# Nanobody substitutions against a biotin carboxyl carrier protein

This nanobody covers a patch of strands and loops on the biotin carboxyl carrier protein subunit of a Bacillaceae acetyl-CoA carboxylase. The surface combines a phenylalanine, aliphatic residues and accessible backbone with several polar and charged side chains.

Target sequence: MKIITSTIAGIVSDVLVEKADAVKKGQEVVIIESMKMHIPIESEGEGIVSEVKVDKGDFINDGDVLLVLE

Starting nanobody: QVQLQESGGGLVQAGGSLRLSCAASAAISSFKWIGWYRQAPGKERAAAAAAFSNGLTVAADSVKGRFTISRDNAKNTVYLQMNSLKPEDTAVYYCAALDFGFGRLHYWGQGTQVTVSS

All structures and binding changes here come from computation, not experiment. Numbering is sequential along each chain and follows no antibody scheme. Each step modifies the best design so far, the incumbent, and is compared with it.

## 1. F52L+V58R

In the binder's CDR2, F52 lies against target F59, I60 and N61, while V58 touches target G10 and F59. Predicted binding is reduced, and no reliable pose emerges. Losing the ring or putting a charge against a nonpolar patch could each be responsible.

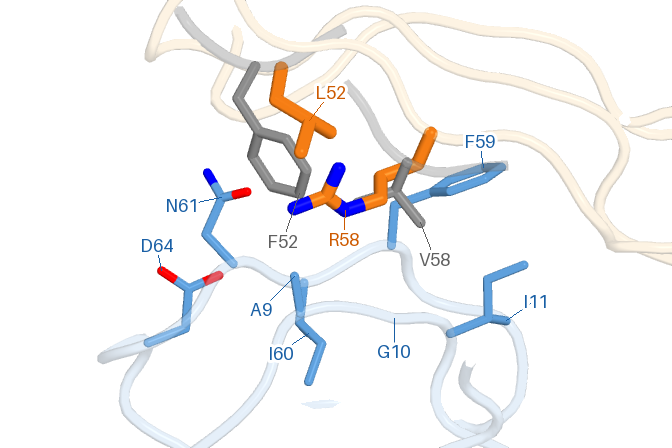
F52L+V58R near target G10, F59, I60 and N61, with old side chains gray, new ones orange and target residues blue. These views use one predicted model apiece and draw its polar contacts as dashes; a bond that most other predictions lack is treated as absent in the text.

## 2. A50L

Binder A50, also in CDR2, rests its methyl group on target F59. With leucine, predicted binding is greatly reduced. The complex cannot be placed confidently, but a reasonable guess is that the larger side chain has no room.

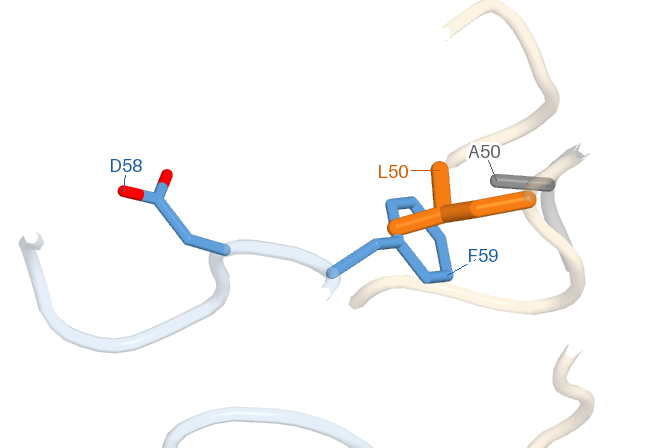
A50L laid onto the earlier pose, beside target D58 and F59.

## 3. A50Q

The same alanine against target F59 becomes glutamine. Predicted binding is again sharply reduced, with no dependable pose. Since polar and nonpolar replacements both suffer, size is the likelier problem.

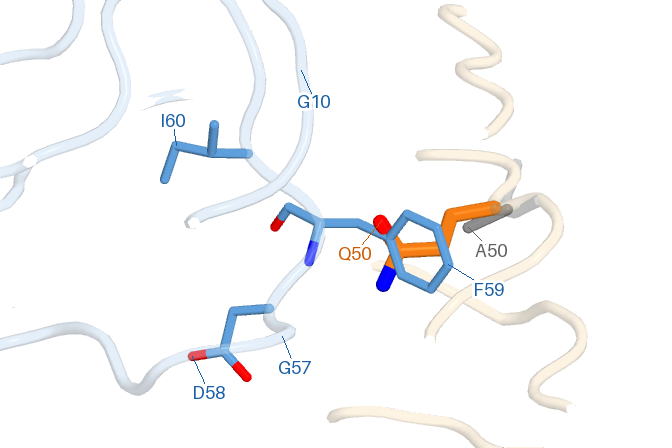
A50Q laid onto the earlier pose, near target G10, D58, F59 and I60.

## 4. F52Y

This substitution adds a hydroxyl to the binder ring covering target F59, I60 and N61. Predicted binding is reduced. Tyrosine hydrogen-bonds to the backbone of all three but keeps its packing only with N61. The new bonds probably fail to repay the lost packing and the cost of removing water from the hydroxyl.

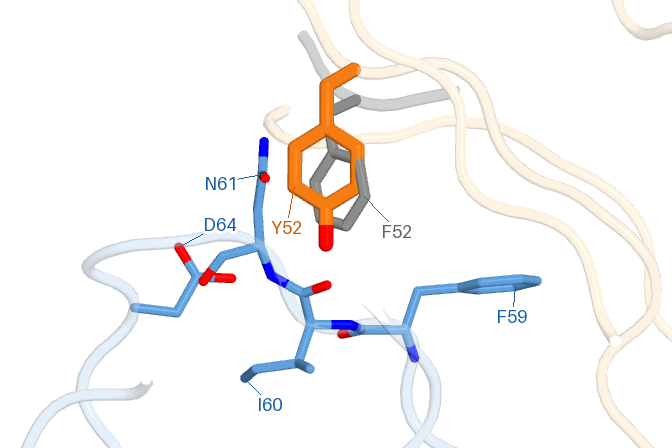
F52Y with target F59, I60, N61 and D64.

## 5. L56V+F102P

Binder L56 in CDR2 grazes target N61, and F102 in CDR3 has no lasting contact. Predicted binding is improved, so the pair is carried forward.

V56 now sits against target N61, binder N54 gains a hydrogen bond to that residue, and binder V58 reaches target A9. Binder H106 loses its hydrogen bond to target D58, and P102 stays out of contact. The shorter valine may let CDR2 settle closer, though proline could also help by restricting CDR3, and their effects cannot be separated.

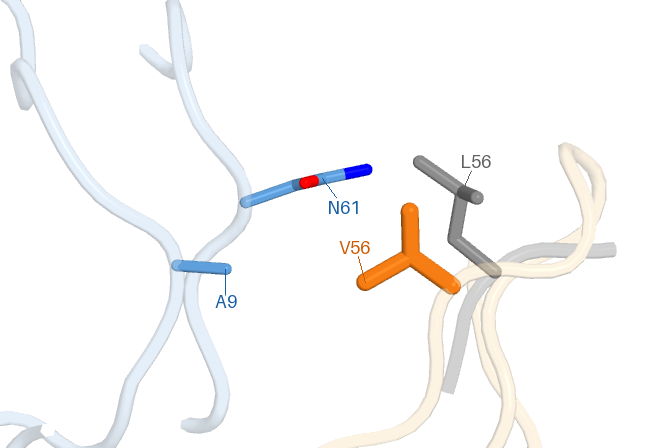
L56V beside target A9 and N61.

## 6. G103D

G103 in the binder's CDR3 has no persistent target contact. Aspartate leaves predicted binding essentially unchanged and is not retained. It finds no partner either, so the charge probably stays in solvent.

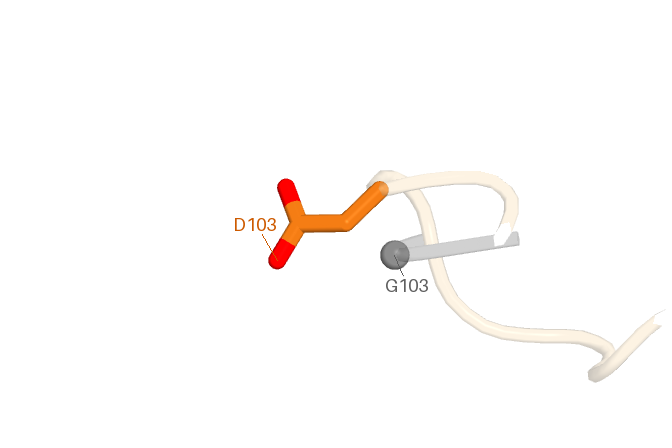
G103D, with no target residue near enough to show.

## 7. A50L+V56L

Binder A50 touches target F59, and V56, here returned to leucine, touches target N61. Predicted binding is strongly reduced, leaving no trustworthy pose. Step 2 suggests that A50L could account for this alone, so the cost of the reversion is unknown.

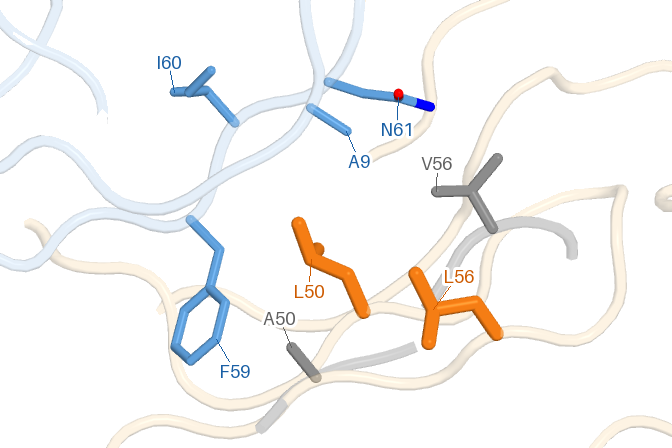
A50L+V56L near target A9, F59, I60 and N61.

## 8. F52W+V58I

Both binder residues grow: F52 over target F59, I60 and N61, and V58 over target A9, G10, I11 and F59. The result is a large reduction in predicted binding.

The new side chains keep the same partners, but binder N54 and V56 both lose their contacts with target N61. Extra bulk from either substitution may prop the rest of CDR2 away, which shows why a residue's neighbours need checking too.

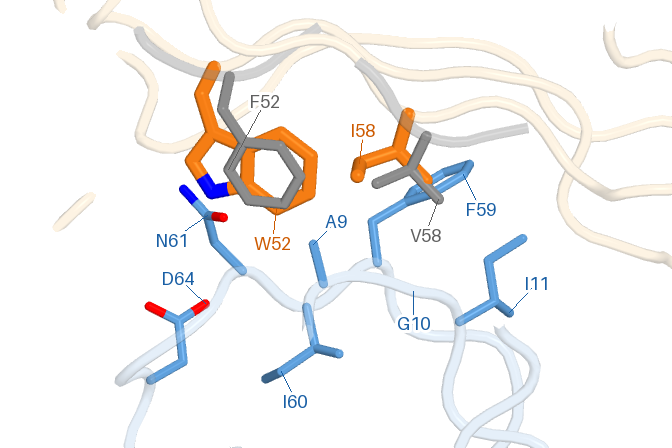
F52W+V58I with target A9, G10, I11, F59, I60 and N61.

## 9. G103D+L105I

Neither G103 nor L105 in CDR3 engages the target consistently. Predicted binding is about unchanged, and the incumbent stays. The replacements also lack stable contacts, which likely explains the indifference.

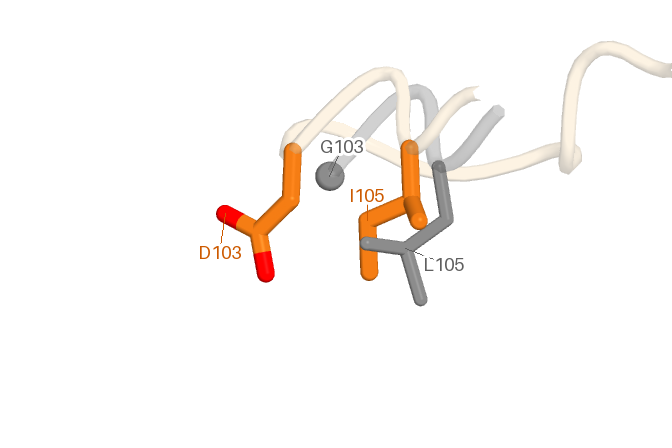
G103D+L105I, with no target residue within drawing range.

## 10. L105R

Binder L105, which has no regular partner on the target, takes a positive charge. There is little change in predicted binding. Arginine forms no lasting contact, suggesting that a charge opposite to the target's acidic residues offers little from this position.

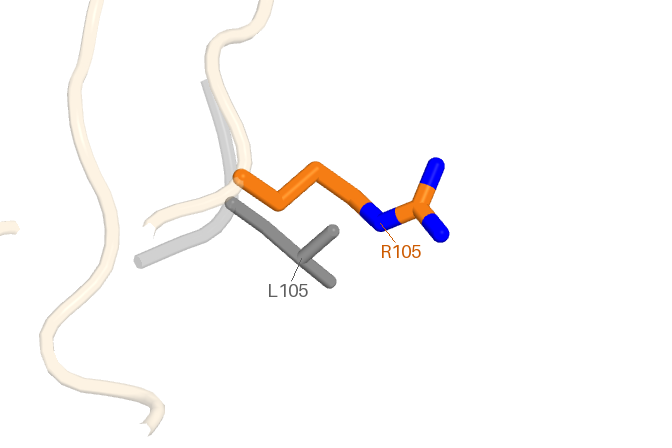
L105R, with no target residue close enough to appear.

## 11. K32Y+F52R

K32 in the binder's CDR1 forms a salt bridge with target D64, while F52 covers target F59, I60 and N61. Predicted binding is heavily reduced, and the pose is uncertain. Tyrosine cannot supply the salt bridge and arginine is a poor substitute for a nonpolar ring, so either or both may be to blame.

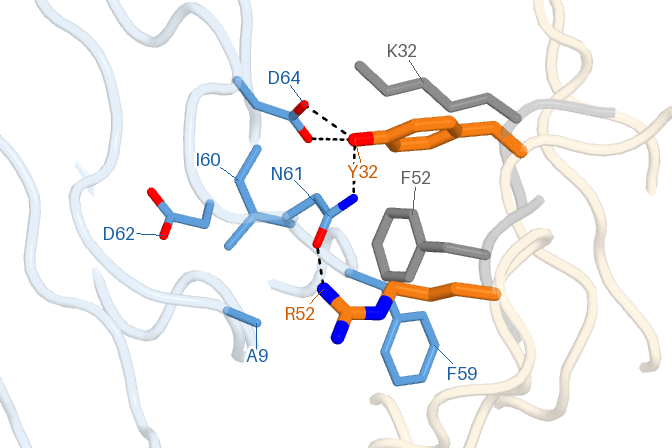
K32Y+F52R near target F59, I60, N61 and D64.

## 12. W33G

Binder W33 in CDR1 leans on target F59. Removing its side chain greatly reduces predicted binding. The nanobody adopts a different pose, in which G33 only brushes target M35. The indole therefore seems to help set the binding orientation, although glycine may also loosen the loop.

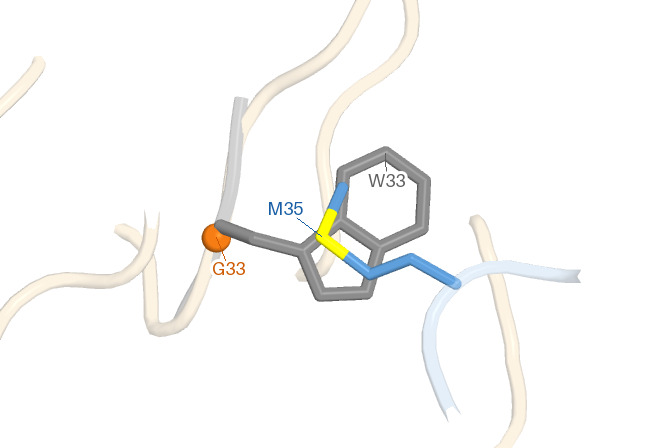
W33G near target M35, with the old binder laid onto the new pose.

## 13. H106W

In the incumbent, H106 of CDR3 makes only glancing contact with target D58. Predicted binding is effectively unchanged, so histidine stays. Tryptophan does pack against D58, but an aromatic ring probably gains little beside a carboxylate.

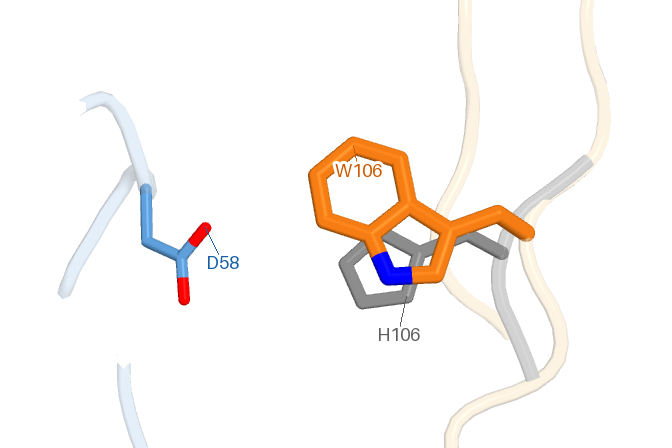
H106W beside target D58.

## 14. L98K

L98 in the binder's CDR3 has no sustained contact with the target. Lysine improves predicted binding, and this variant becomes the incumbent.

K98 makes no steady contact itself, but binder R104 now lies against target V54 and D55. An indirect effect on loop shape or overall charge is plausible, though the contacts do not establish the cause.

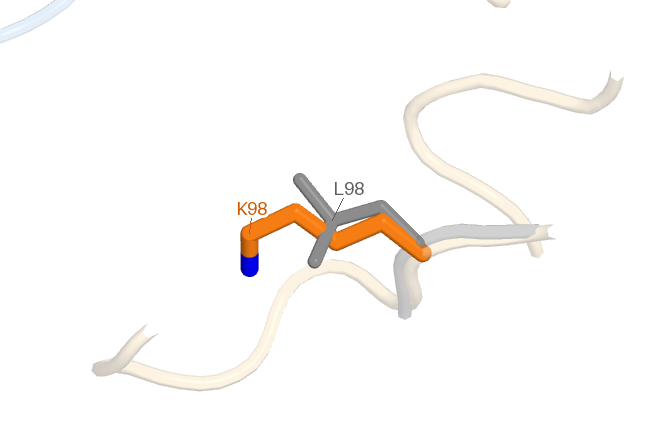
L98K, with no target residue near enough to draw.

## 15. I34V+R104G

Binder I34 in CDR1 has no stable target contact. R104 runs along target K53, V54 and D55, with a hydrogen bond to the V54 backbone and a salt bridge to D55. Predicted binding is reduced. Neither new residue engages the target, making the loss of arginine the likelier cause, although an internal effect of I34V is possible.

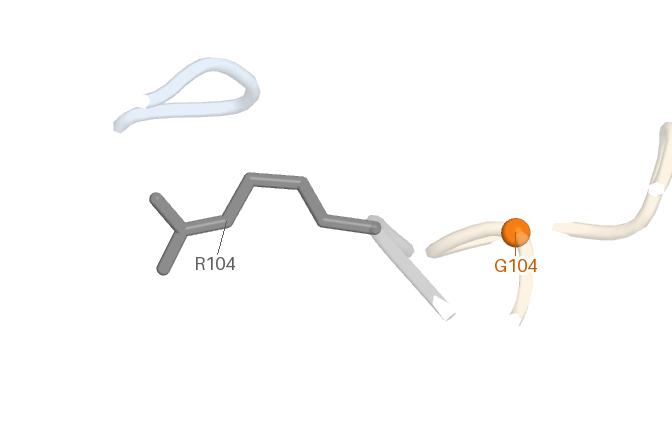
R104G with the old binder laid onto the new pose and no target residue in range.

## 16. H106R

Binder H106, still just skimming target D58, becomes arginine. Predicted binding remains about the same, and the substitution is dropped. A salt bridge to D58 does form, but desolvating and ordering the long side chain may cancel its benefit.

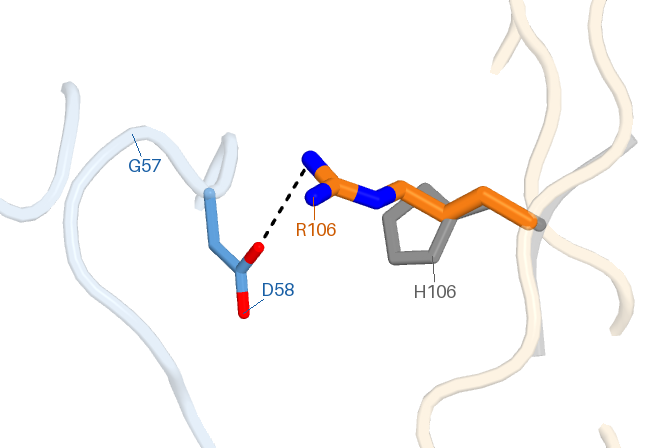
H106R with target G57 and D58.

## 17. V56Q

Binder V56 nestles against target N61. With glutamine, predicted binding is reduced. Q56 only grazes target A9 and N61, and binder V58 loses contact with target I11. The original leucine also made only marginal contact, so a compact side chain appears to seat this loop better.

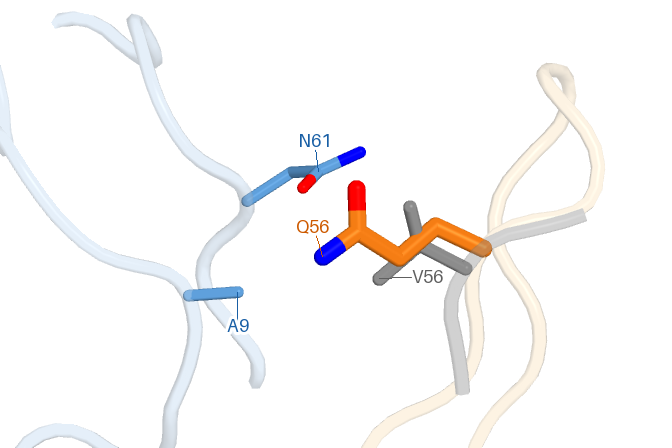
V56Q beside target A9 and N61.

## 18. F52S+R104L

This step replaces the binder ring on target F59, I60 and N61 together with the arginine on target K53, V54 and D55. Predicted binding is severely reduced.

S52 scarcely reaches target N61, and L104 has no steady partner. Binder W33 picks up a hydrogen bond to the target F59 backbone and packing with I60 and N61, apparently too little to compensate. Both substitutions remove contacts, and their shares of the loss are unknown.

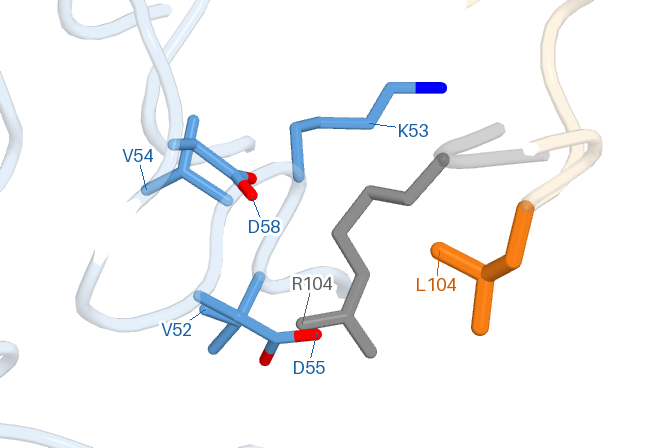
R104L near target V52, K53, V54, D55 and D58.

## 19. L105R+H106R

Binder L105 lacks a consistent contact, and H106 lightly touches target D58. With both as arginine, predicted binding is roughly unchanged, so the incumbent stands. R106 forms a salt bridge to D58, while binder R104 gains a hydrogen bond to the target V52 backbone and loses packing with target D55. As with each substitution alone, the added charge seems to bring no net benefit.

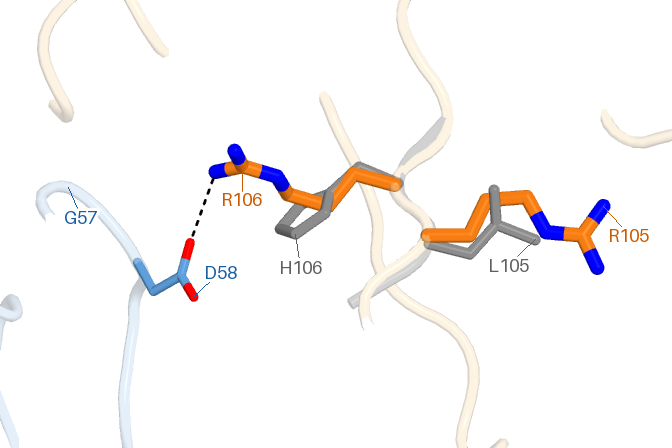
L105R+H106R with target G57 and D58.

## What the predictions favor

The best design carries L56V+L98K+F102P. Its predicted binding is greatly improved over the start, and its modelled interface is moderately confident.

Final nanobody: QVQLQESGGGLVQAGGSLRLSCAASAAISSFKWIGWYRQAPGKERAAAAAAFSNGVTVAADSVKGRFTISRDNAKNTVYLQMNSLKPEDTAVYYCAAKDFGPGRLHYWGQGTQVTVSS

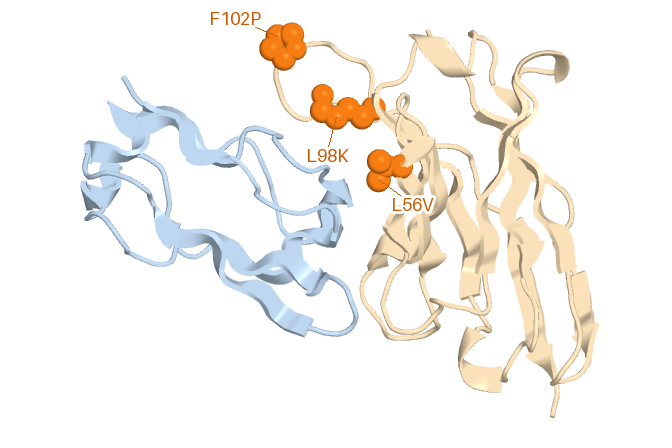
The final complex, with the target pale blue, the binder pale orange and side chains that differ from the start as orange spheres.

The predictions favor a close, largely nonpolar fit around target F59, supplied by binder W33, Y37, A47, A50, F52 and V58. They prefer a large aromatic at 33, a small residue at 50 and phenylalanine at 52. Next to this cluster, compact V56 and hydrogen-bonding N54 hold target N61.

Polar contacts surround that core. Binder R104 pairs with target D55, and binder K32 with target D64. Both look worth keeping basic, though neither was changed alone. Framework Y37 bonds to the target G57 backbone and framework D61 meets target E33 and K36, but these positions are untested. In CDR3, lysine is favored over leucine at 98, while the substitutions tried at 103, 105 and 106 make little difference.

The predictions argue against enlarging binder A50, stripping the side chain from W33, lengthening V56, giving up R104's contacts, or making position 52 more polar or very different in size.